Scientist: The target is an ARM repeat superfamily protein from Liliopsida, possibly just one domain of it, and the binder is a nanobody.

Target: MVKDDAEECLRRLIYATAANSSKLTPSGLYLSVLQQDPEVRLAAYRLIAVLVVRPWSLMEVCSKQEIINMVTDAKMETTKKGMEARHECCAAISNALSTSNRLNDAALAGIAAKLQEAVKRGPYLAKRHIEAQPVVVTADRF

Starting nanobody: EVQLVESGGGLVQAGGSLRLSCVASGITFGFYAMAWYRQPPGNERDWVATIMGTIAFYADSVKGRFTVSRDNAKNTLYLQMNSLEPEDTATYYCWDTERGIWGQGTLVTVSS

Co-folded model of the target and the binder:
């Protein structure tokens, strides 16, 4: 099927790109771009969110704990665009895990729980019933 | 000091089977993910299969023919290869995703 050929071409392109870099694999490549300047990292969130519906990309994301740590860390971003992109990336991974029917593995279930908790917290550094704390957020008072 | 050593490669006729092993020395396998890659002659290294915990993922070209498994007590990753085709001819590499290390490779040649 033509769609299947394009999907295999995409997979091979991503794996070849990683192999031709010093990062070797897509998980290394994803981690590397997440560690870059905020503009590059914004693009990384969007790339990962688009790719993660594919089992190979989900597997690569979940195979490196530091990727999960970064996309679930509310302190990674300080701009509205960054906070929203990180949260959407986190939500995309969480949804892909939920629909993959693979949560019977204890490690994947743990990753899923961490992602779900981060999604529940929302994109912003919002107060969660914390007394006497001033609101110091970039632009959002929702 | 951590090394991954593949073994089990060799010459096999099309339709045959081989079982590859990858033994870790110097440290326990990564907690979560180990993989097999292969590099056909004159081509780039390409992903074959990954096992994460108990869950396995396969490239479309090997799905249904290859099975990845692991024995953590022996620090060994396996690749059972059935219904081998000449296109499976490659050097097969073990990959530890958490540590970012490759094995030395084991050559599989499938003759027609």
């Amino acid at each position: 099927m033509v769609k299947d050929d394009a999907e295999e071409c995409l997979r091979r392109l991503i794996y070849a790109t990683a192999a031709n870099s010093s990062k070797l694999t897509p998980s290394g490549l994803y981690l590397s771009v997440l560690q870059q300047d905020p503009e590059v990292r914004l693009a990384a969130y969007r790339l990962i969110a688009v790719l993660v519906v594919r089992p190979w990309s989900l597997m690569e994301v979940c195979s490196k704990q530091e990727i999960i740590n970064m996309v679930t860390d509310a302190k990674m971003e300080t701009t509205k665009k960054g906070m929203e992109a990180r949260h959407e990336c986190c939500a995309a991974i969480s949804n892909a895990l939920s629909t993959s029917n693979r949560l019977n593995d204890a490690a994947l279930a743990g990753i899923a729980a961490k992602l779900q908790e981060a999604v529940k917290r929302g994109p912003y550094l919002a107060k969660r019933h914390i007394e006497a704390q001033p609101v110091v957020v970039t632009a959002d008072r929702f | 000091e951590v090394q991954l050593v593949e073994s089990g490669g060799g010459l096999v006729q099309a339709g045959g089977s081989l079982r590859l092993s990858c033994v870790a020395s110097g440290i326990t396998f990564g907690f979560y993910a180990m993989a097999w890659y292969r590099q056909p002659p004159g081509n780039e290294r390409d992903w074959v299969a990954t096992i994460m915990g108990t869950i396995a993922f396969y490239a479309d070209s090997v799905k249904g023919r290859f099975t990845v498994s692991r024995d953590n007590a022996k620090n060994t990753l396996y690749l059972q290869m059935n219904s081998l085709e000449p296109e499976d001819t490659a050097t097969y590499y073990c990959w530890d995703t958490e540590r970012g290390i490759w094995g030395q490779g084991t050559l599989v040649t499938v003759s027609s």

Where is the site?

Colleague: Numbering each chain sequentially, it spans target helix residues including R11, Y15, M59, S63 and L108, and loop residues including K64, R102 and D105. All structures and outcomes here are computed, and none is confirmed by experiment.

Scientist: Is F57S, in the binder's CDR2, worth making?

Colleague: Probably not; binding is predicted to fall. F57 rests against target P55, M59 and R102, whereas serine only grazes P55, W56 and M59. Binder W47 and T50 also lose M59, which new contacts from Y37 and I55 apparently cannot offset.

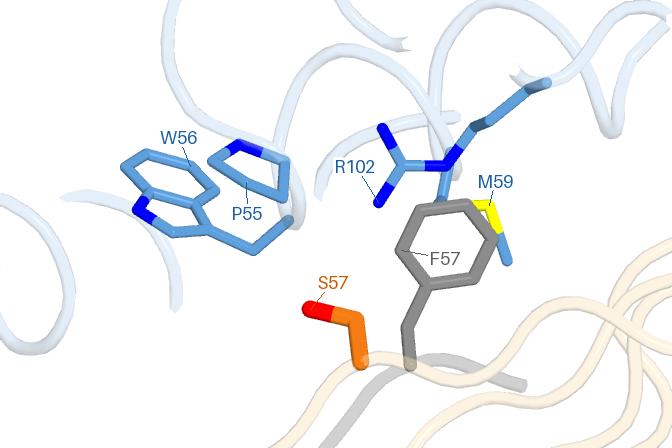
F57S near target P55, W56, M59 and R102, with the old side chain gray, the new one orange and target residues blue. Each close-up shows one of several predicted models, with close polar atoms joined by dashes; a bond that most other predictions lack is treated as absent in the text.

Scientist: Is the CDR3 mutant E98Y a poorer binder than the working design?

Colleague: Yes, far poorer in the prediction. E98 only brushes target S63, K64 and Q65, yet with tyrosine no reliable complex emerges. Such light contacts don't explain the loss.

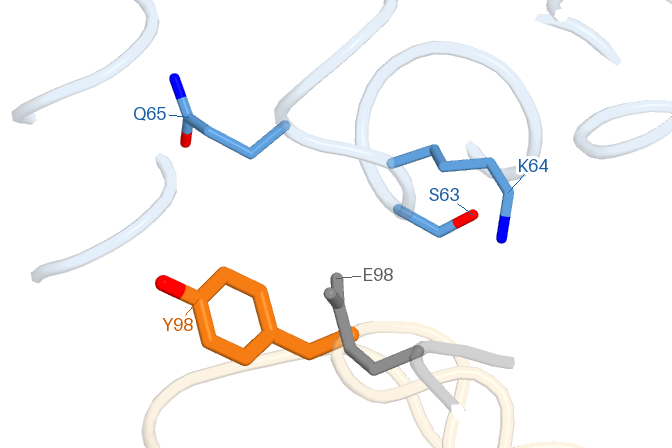
E98Y beside target S63, K64 and Q65.

Scientist: How does I55V, in CDR2, alter the interaction?

Colleague: It is predicted to enhance it, so this mutant becomes the working design. Valine, one carbon smaller, keeps isoleucine's packing against target R102, D105 and L108. It may fit more comfortably, though the unchanged contacts don't show why.

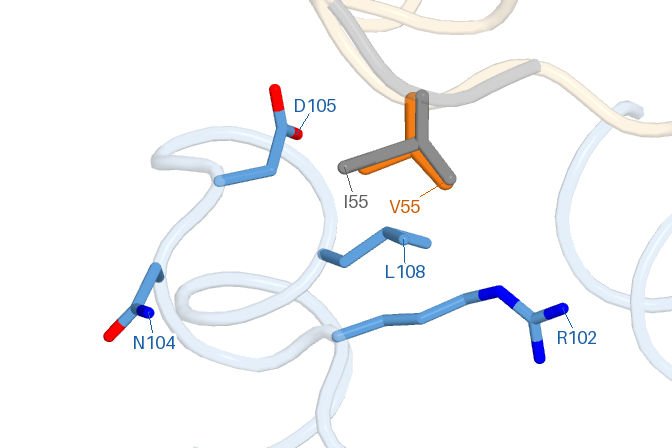
I55V with target R102, N104, D105 and L108.

Scientist: Suppose F57D were present. Would binding suffer?

Colleague: Yes, a large drop is expected, with no dependable binding pose. Trading the ring that covers target P55, M59 and R102 for a small, charged group plausibly costs nonpolar contact.

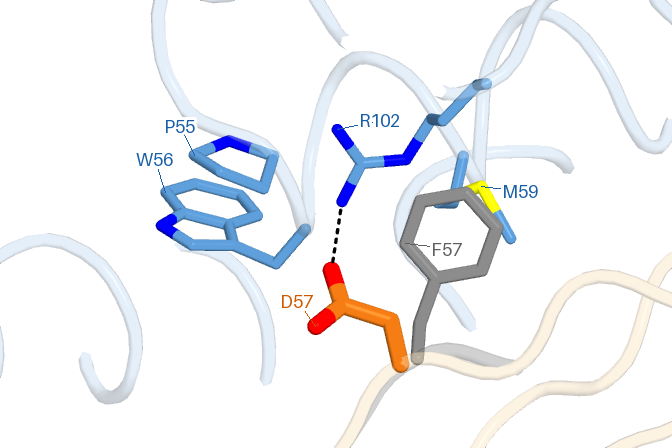
F57D facing target P55, W56, M59 and R102.

Scientist: Is A33G, in CDR1, worth it?

Colleague: Probably not; predicted binding falls steeply, and the binder's placement becomes uncertain. Glycine removes the methyl group touching target S63 and may also loosen the backbone.

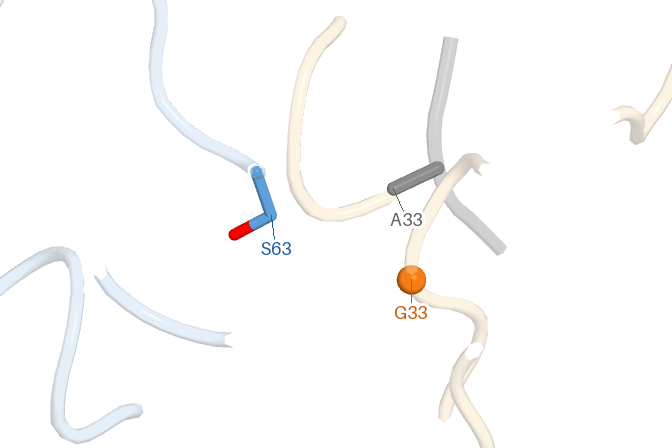
A33G next to target S63.

Scientist: Does F31N, also in CDR1, make a poorer binder?

Colleague: Yes, a much poorer one is predicted, without a trustworthy pose. F31 only skims target C62, S63, A107 and I111, so direct contact explains little. Its ring might help shape the loop.

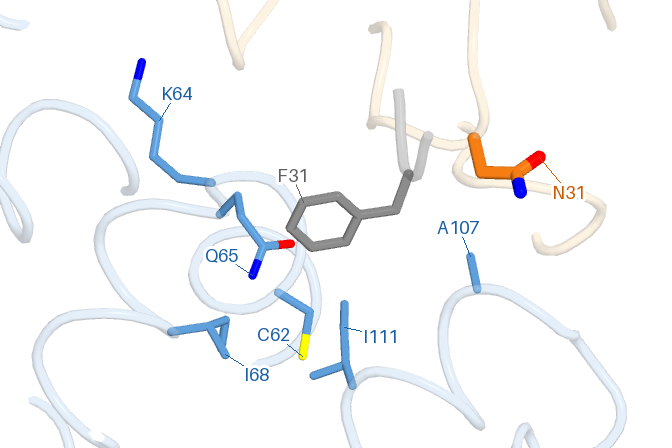
F31N near target C62, K64, Q65, I68, A107 and I111.

Scientist: What does F57D+T97N do to the interaction?

Colleague: It greatly diminishes the modelled interaction, leaving no credible complex. In CDR3, T97 lies against target S63 and hydrogen-bonds to K64 through its backbone. F57D alone already causes such a loss, so this says little about N97.

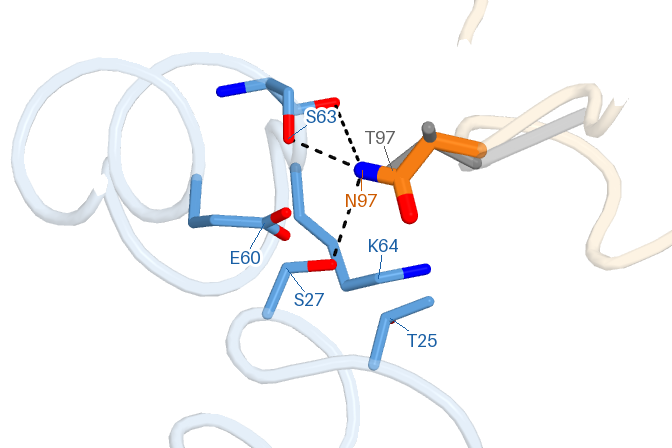
The T97N substitution among target T25, S27, E60, S63 and K64.

Scientist: With T97D alone, would the binder be poorer?

Colleague: Yes, far poorer by prediction, and its pose is unresolved. Aspartate may bring a poorly accommodated negative charge to where threonine meets target S63 and K64.

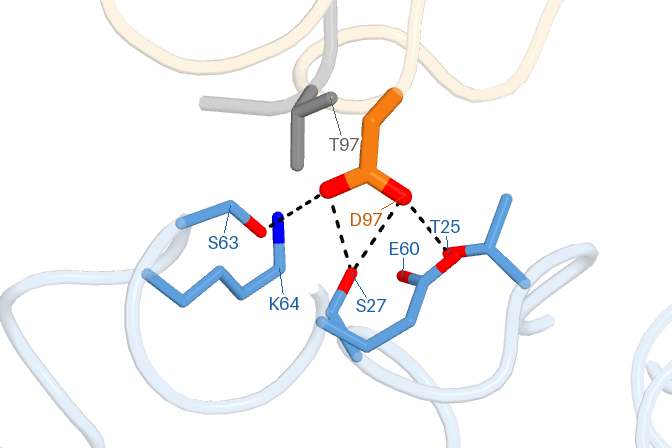
T97D with target T25, S27, E60, S63 and K64.

Scientist: Is the CDR2 pair T50N+T54D worth trying?

Colleague: Probably not; binding is expected to drop sharply, with no convincing pose. T50 touches target M59, while T54 hydrogen-bonds to target D105 through both backbone and side chain. Aspartate could repel D105, but the two substitutions' effects can't be separated.

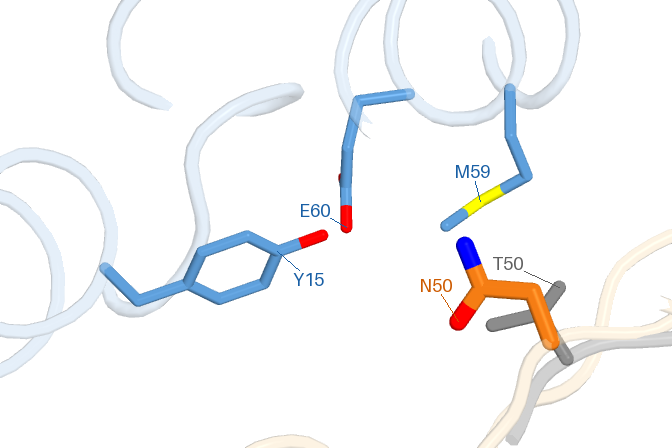
T50N, laid onto the earlier design's pose, near target Y15, M59 and E60.

Scientist: Is F31L+M52S a poorer binder than the working design?

Colleague: Yes, the prediction is much worse and gives no reliable arrangement. M52, in CDR2, nestles among target M59, C62, S63 and L108, a space serine probably underfills. Losing the F31 ring may contribute too.

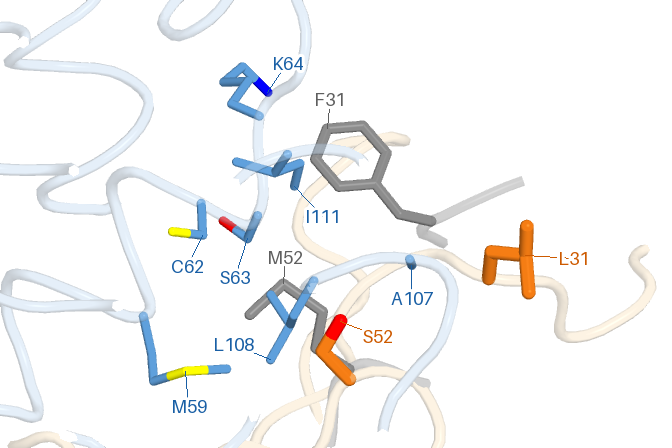
M52S and F31L with target M59, C62, S63, K64, A107, L108 and I111.

Scientist: How does F57I change the interaction?

Colleague: The computed interaction is diminished. Isoleucine keeps target P55 and M59 and adds W56, but gives up R102. Binder V55 gains M59 while W47 and T50 lose it. Being hydrophobic seems insufficient here.

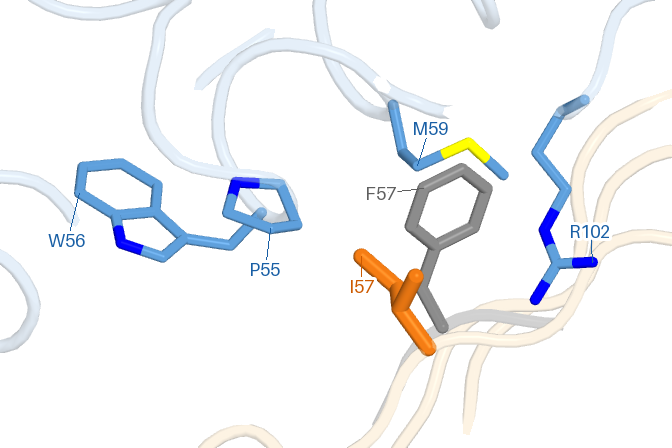
F57I against target P55, W56, M59 and R102.

Scientist: Suppose we had A33Y. Would binding be weaker?

Colleague: Yes, much weaker in the prediction, with no settled pose. Tyrosine probably crowds target S63. Since glycine also fares badly, alanine's size appears to suit this spot.

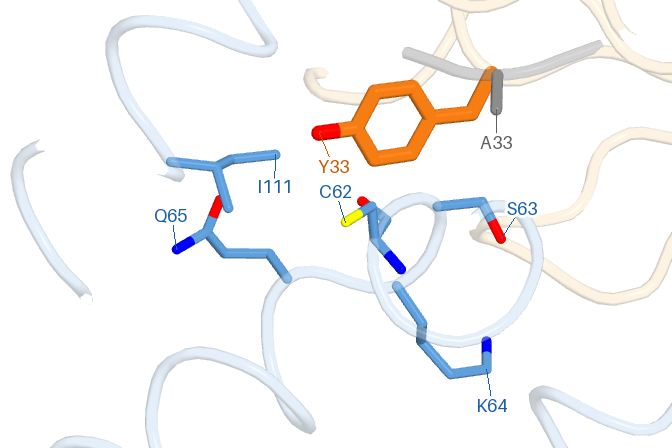
A33Y, laid onto the earlier design's pose, near target C62, S63, K64, Q65 and I111.

Scientist: Is M52I+F57D worth making?

Colleague: Probably, yes. A gain in binding is predicted, and both substitutions join I55V in the working design. I52 keeps methionine's contacts with target M59, C62, S63 and L108. D57 retains P55 and M59, loses R102 and hydrogen-bonds to the W56 backbone. Binder V55 gains M59 as W47 loses it, and E98 bonds to the target's Q65 backbone.

F57D alone fares very badly, so its effect depends on position 52. The stiffer, branched isoleucine may help seat the loop, but M52I is not assessed alone.

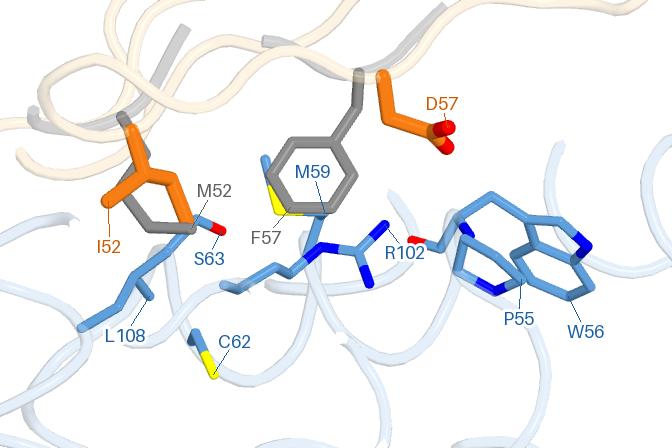
M52I and F57D with target P55, W56, M59, C62, S63, R102 and L108.

Scientist: From there, does D57Y give a poorer binder?

Colleague: Yes, a far poorer one is predicted. Tyrosine still touches target P55 and M59 but lacks the W56 hydrogen bond. Binder D46 also loses its salt bridge to R12, and V55 its contact with M59, suggesting that the ring shifts the wider interface.

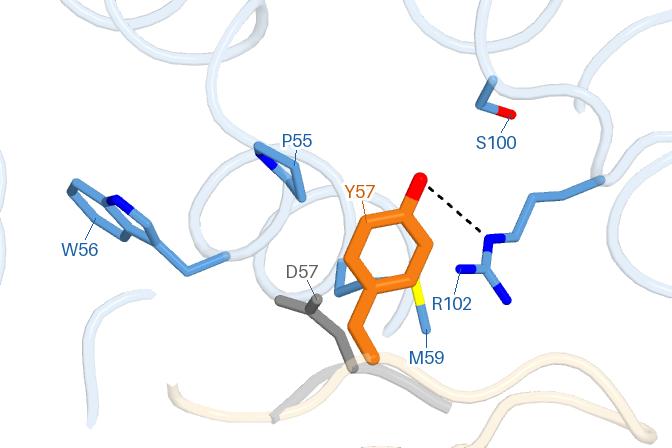
D57Y near target P55, W56, M59, S100 and R102.

Scientist: What effect does I52M+G53N have?

Colleague: The predicted interaction is greatly diminished. M52 keeps target M59, C62 and L108 but misses S63, and binder T50 and V55 lose M59. This comes despite new backbone hydrogen bonds from N53 and V55 to target D105 and from E98 to K64, plus a salt bridge between D57 and R102. It fits the idea that D57 needs I52, though replacing the flexible G53, which only grazes D105, could also be responsible.

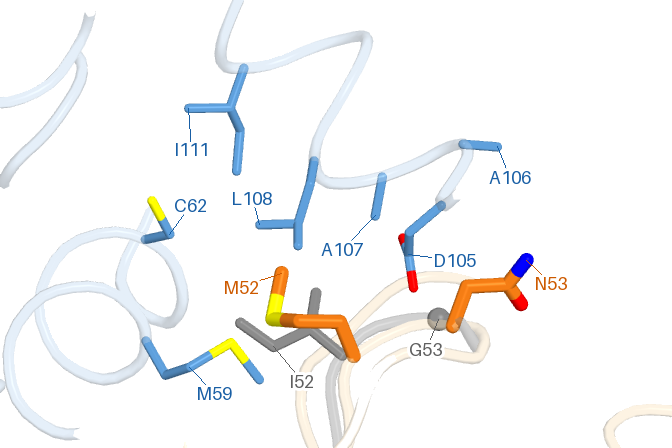
I52M and G53N with target M59, C62, D105, A106, A107, L108 and I111.

Scientist: Suppose T54S+T97N were present. Would the binder become poorer?

Colleague: No, it is predicted to be about as good, and the working design stays. S54 preserves both hydrogen bonds to target D105. N97 keeps the backbone bond to K64 and adds bonds to S27 and S63, but no longer packs against K64. Binder D57 gains a salt bridge to R102, while E98 loses its Q65 bond. The gains and losses may cancel.

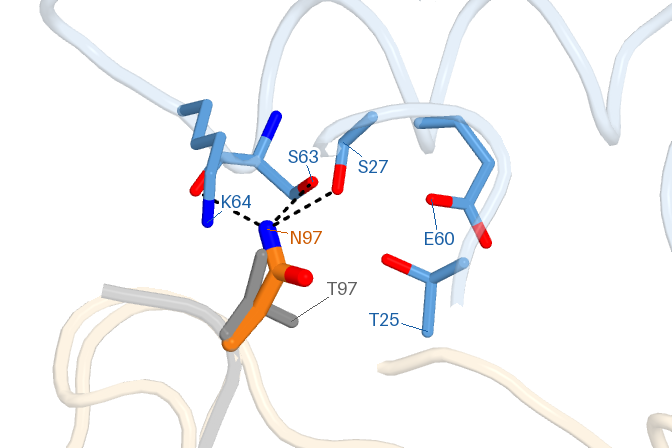
The T97N substitution beside target T25, S27, E60, S63 and K64.

Scientist: Which design is best overall?

Colleague: The one carrying M52I+I55V+F57D, with a confidently modelled interface and far better predicted binding than the start.

Final nanobody: EVQLVESGGGLVQAGGSLRLSCVASGITFGFYAMAWYRQPPGNERDWVATIIGTVADYADSVKGRFTVSRDNAKNTLYLQMNSLEPEDTATYYCWDTERGIWGQGTLVTVSS

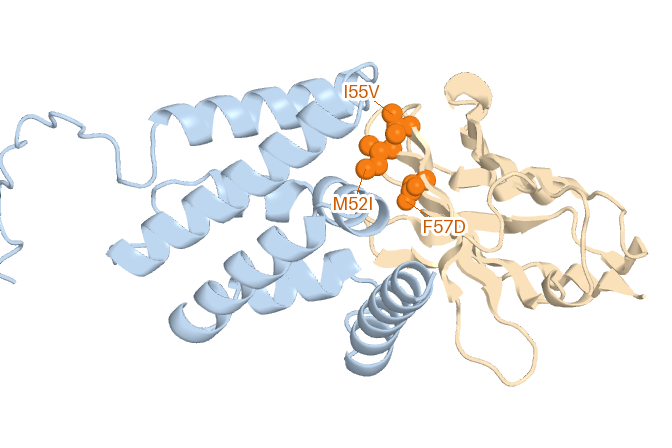
The final complex, with the target pale blue, the binder pale orange and side chains that differ from the start as orange spheres.

Scientist: So what does this target want from a binder?

Colleague: The predictions favor a compact CDR2, with branched, nonpolar I52 and V55 against target M59 and L108, and a small hydroxyl side chain at 54 for target D105. At 57 they favor aspartate bonding to the target's W56 backbone when I52 is present; with M52, phenylalanine does best of those tried.

They also favor alanine at 33 and a neutral, polar residue at 97, both against target S63, along with keeping F31 and E98. Unvaried binder residues complete the interface: D46 pairs with target R11 and R12, Y37 and W47 cover Y15, and W95 meets L24 and T25.

The predictions argue against tyrosine at 33, 57 or 98, glycine at 33 and aspartate at 97. Extra hydrogen bonds do not guarantee a predicted gain, and positions 52 and 57 are best judged together.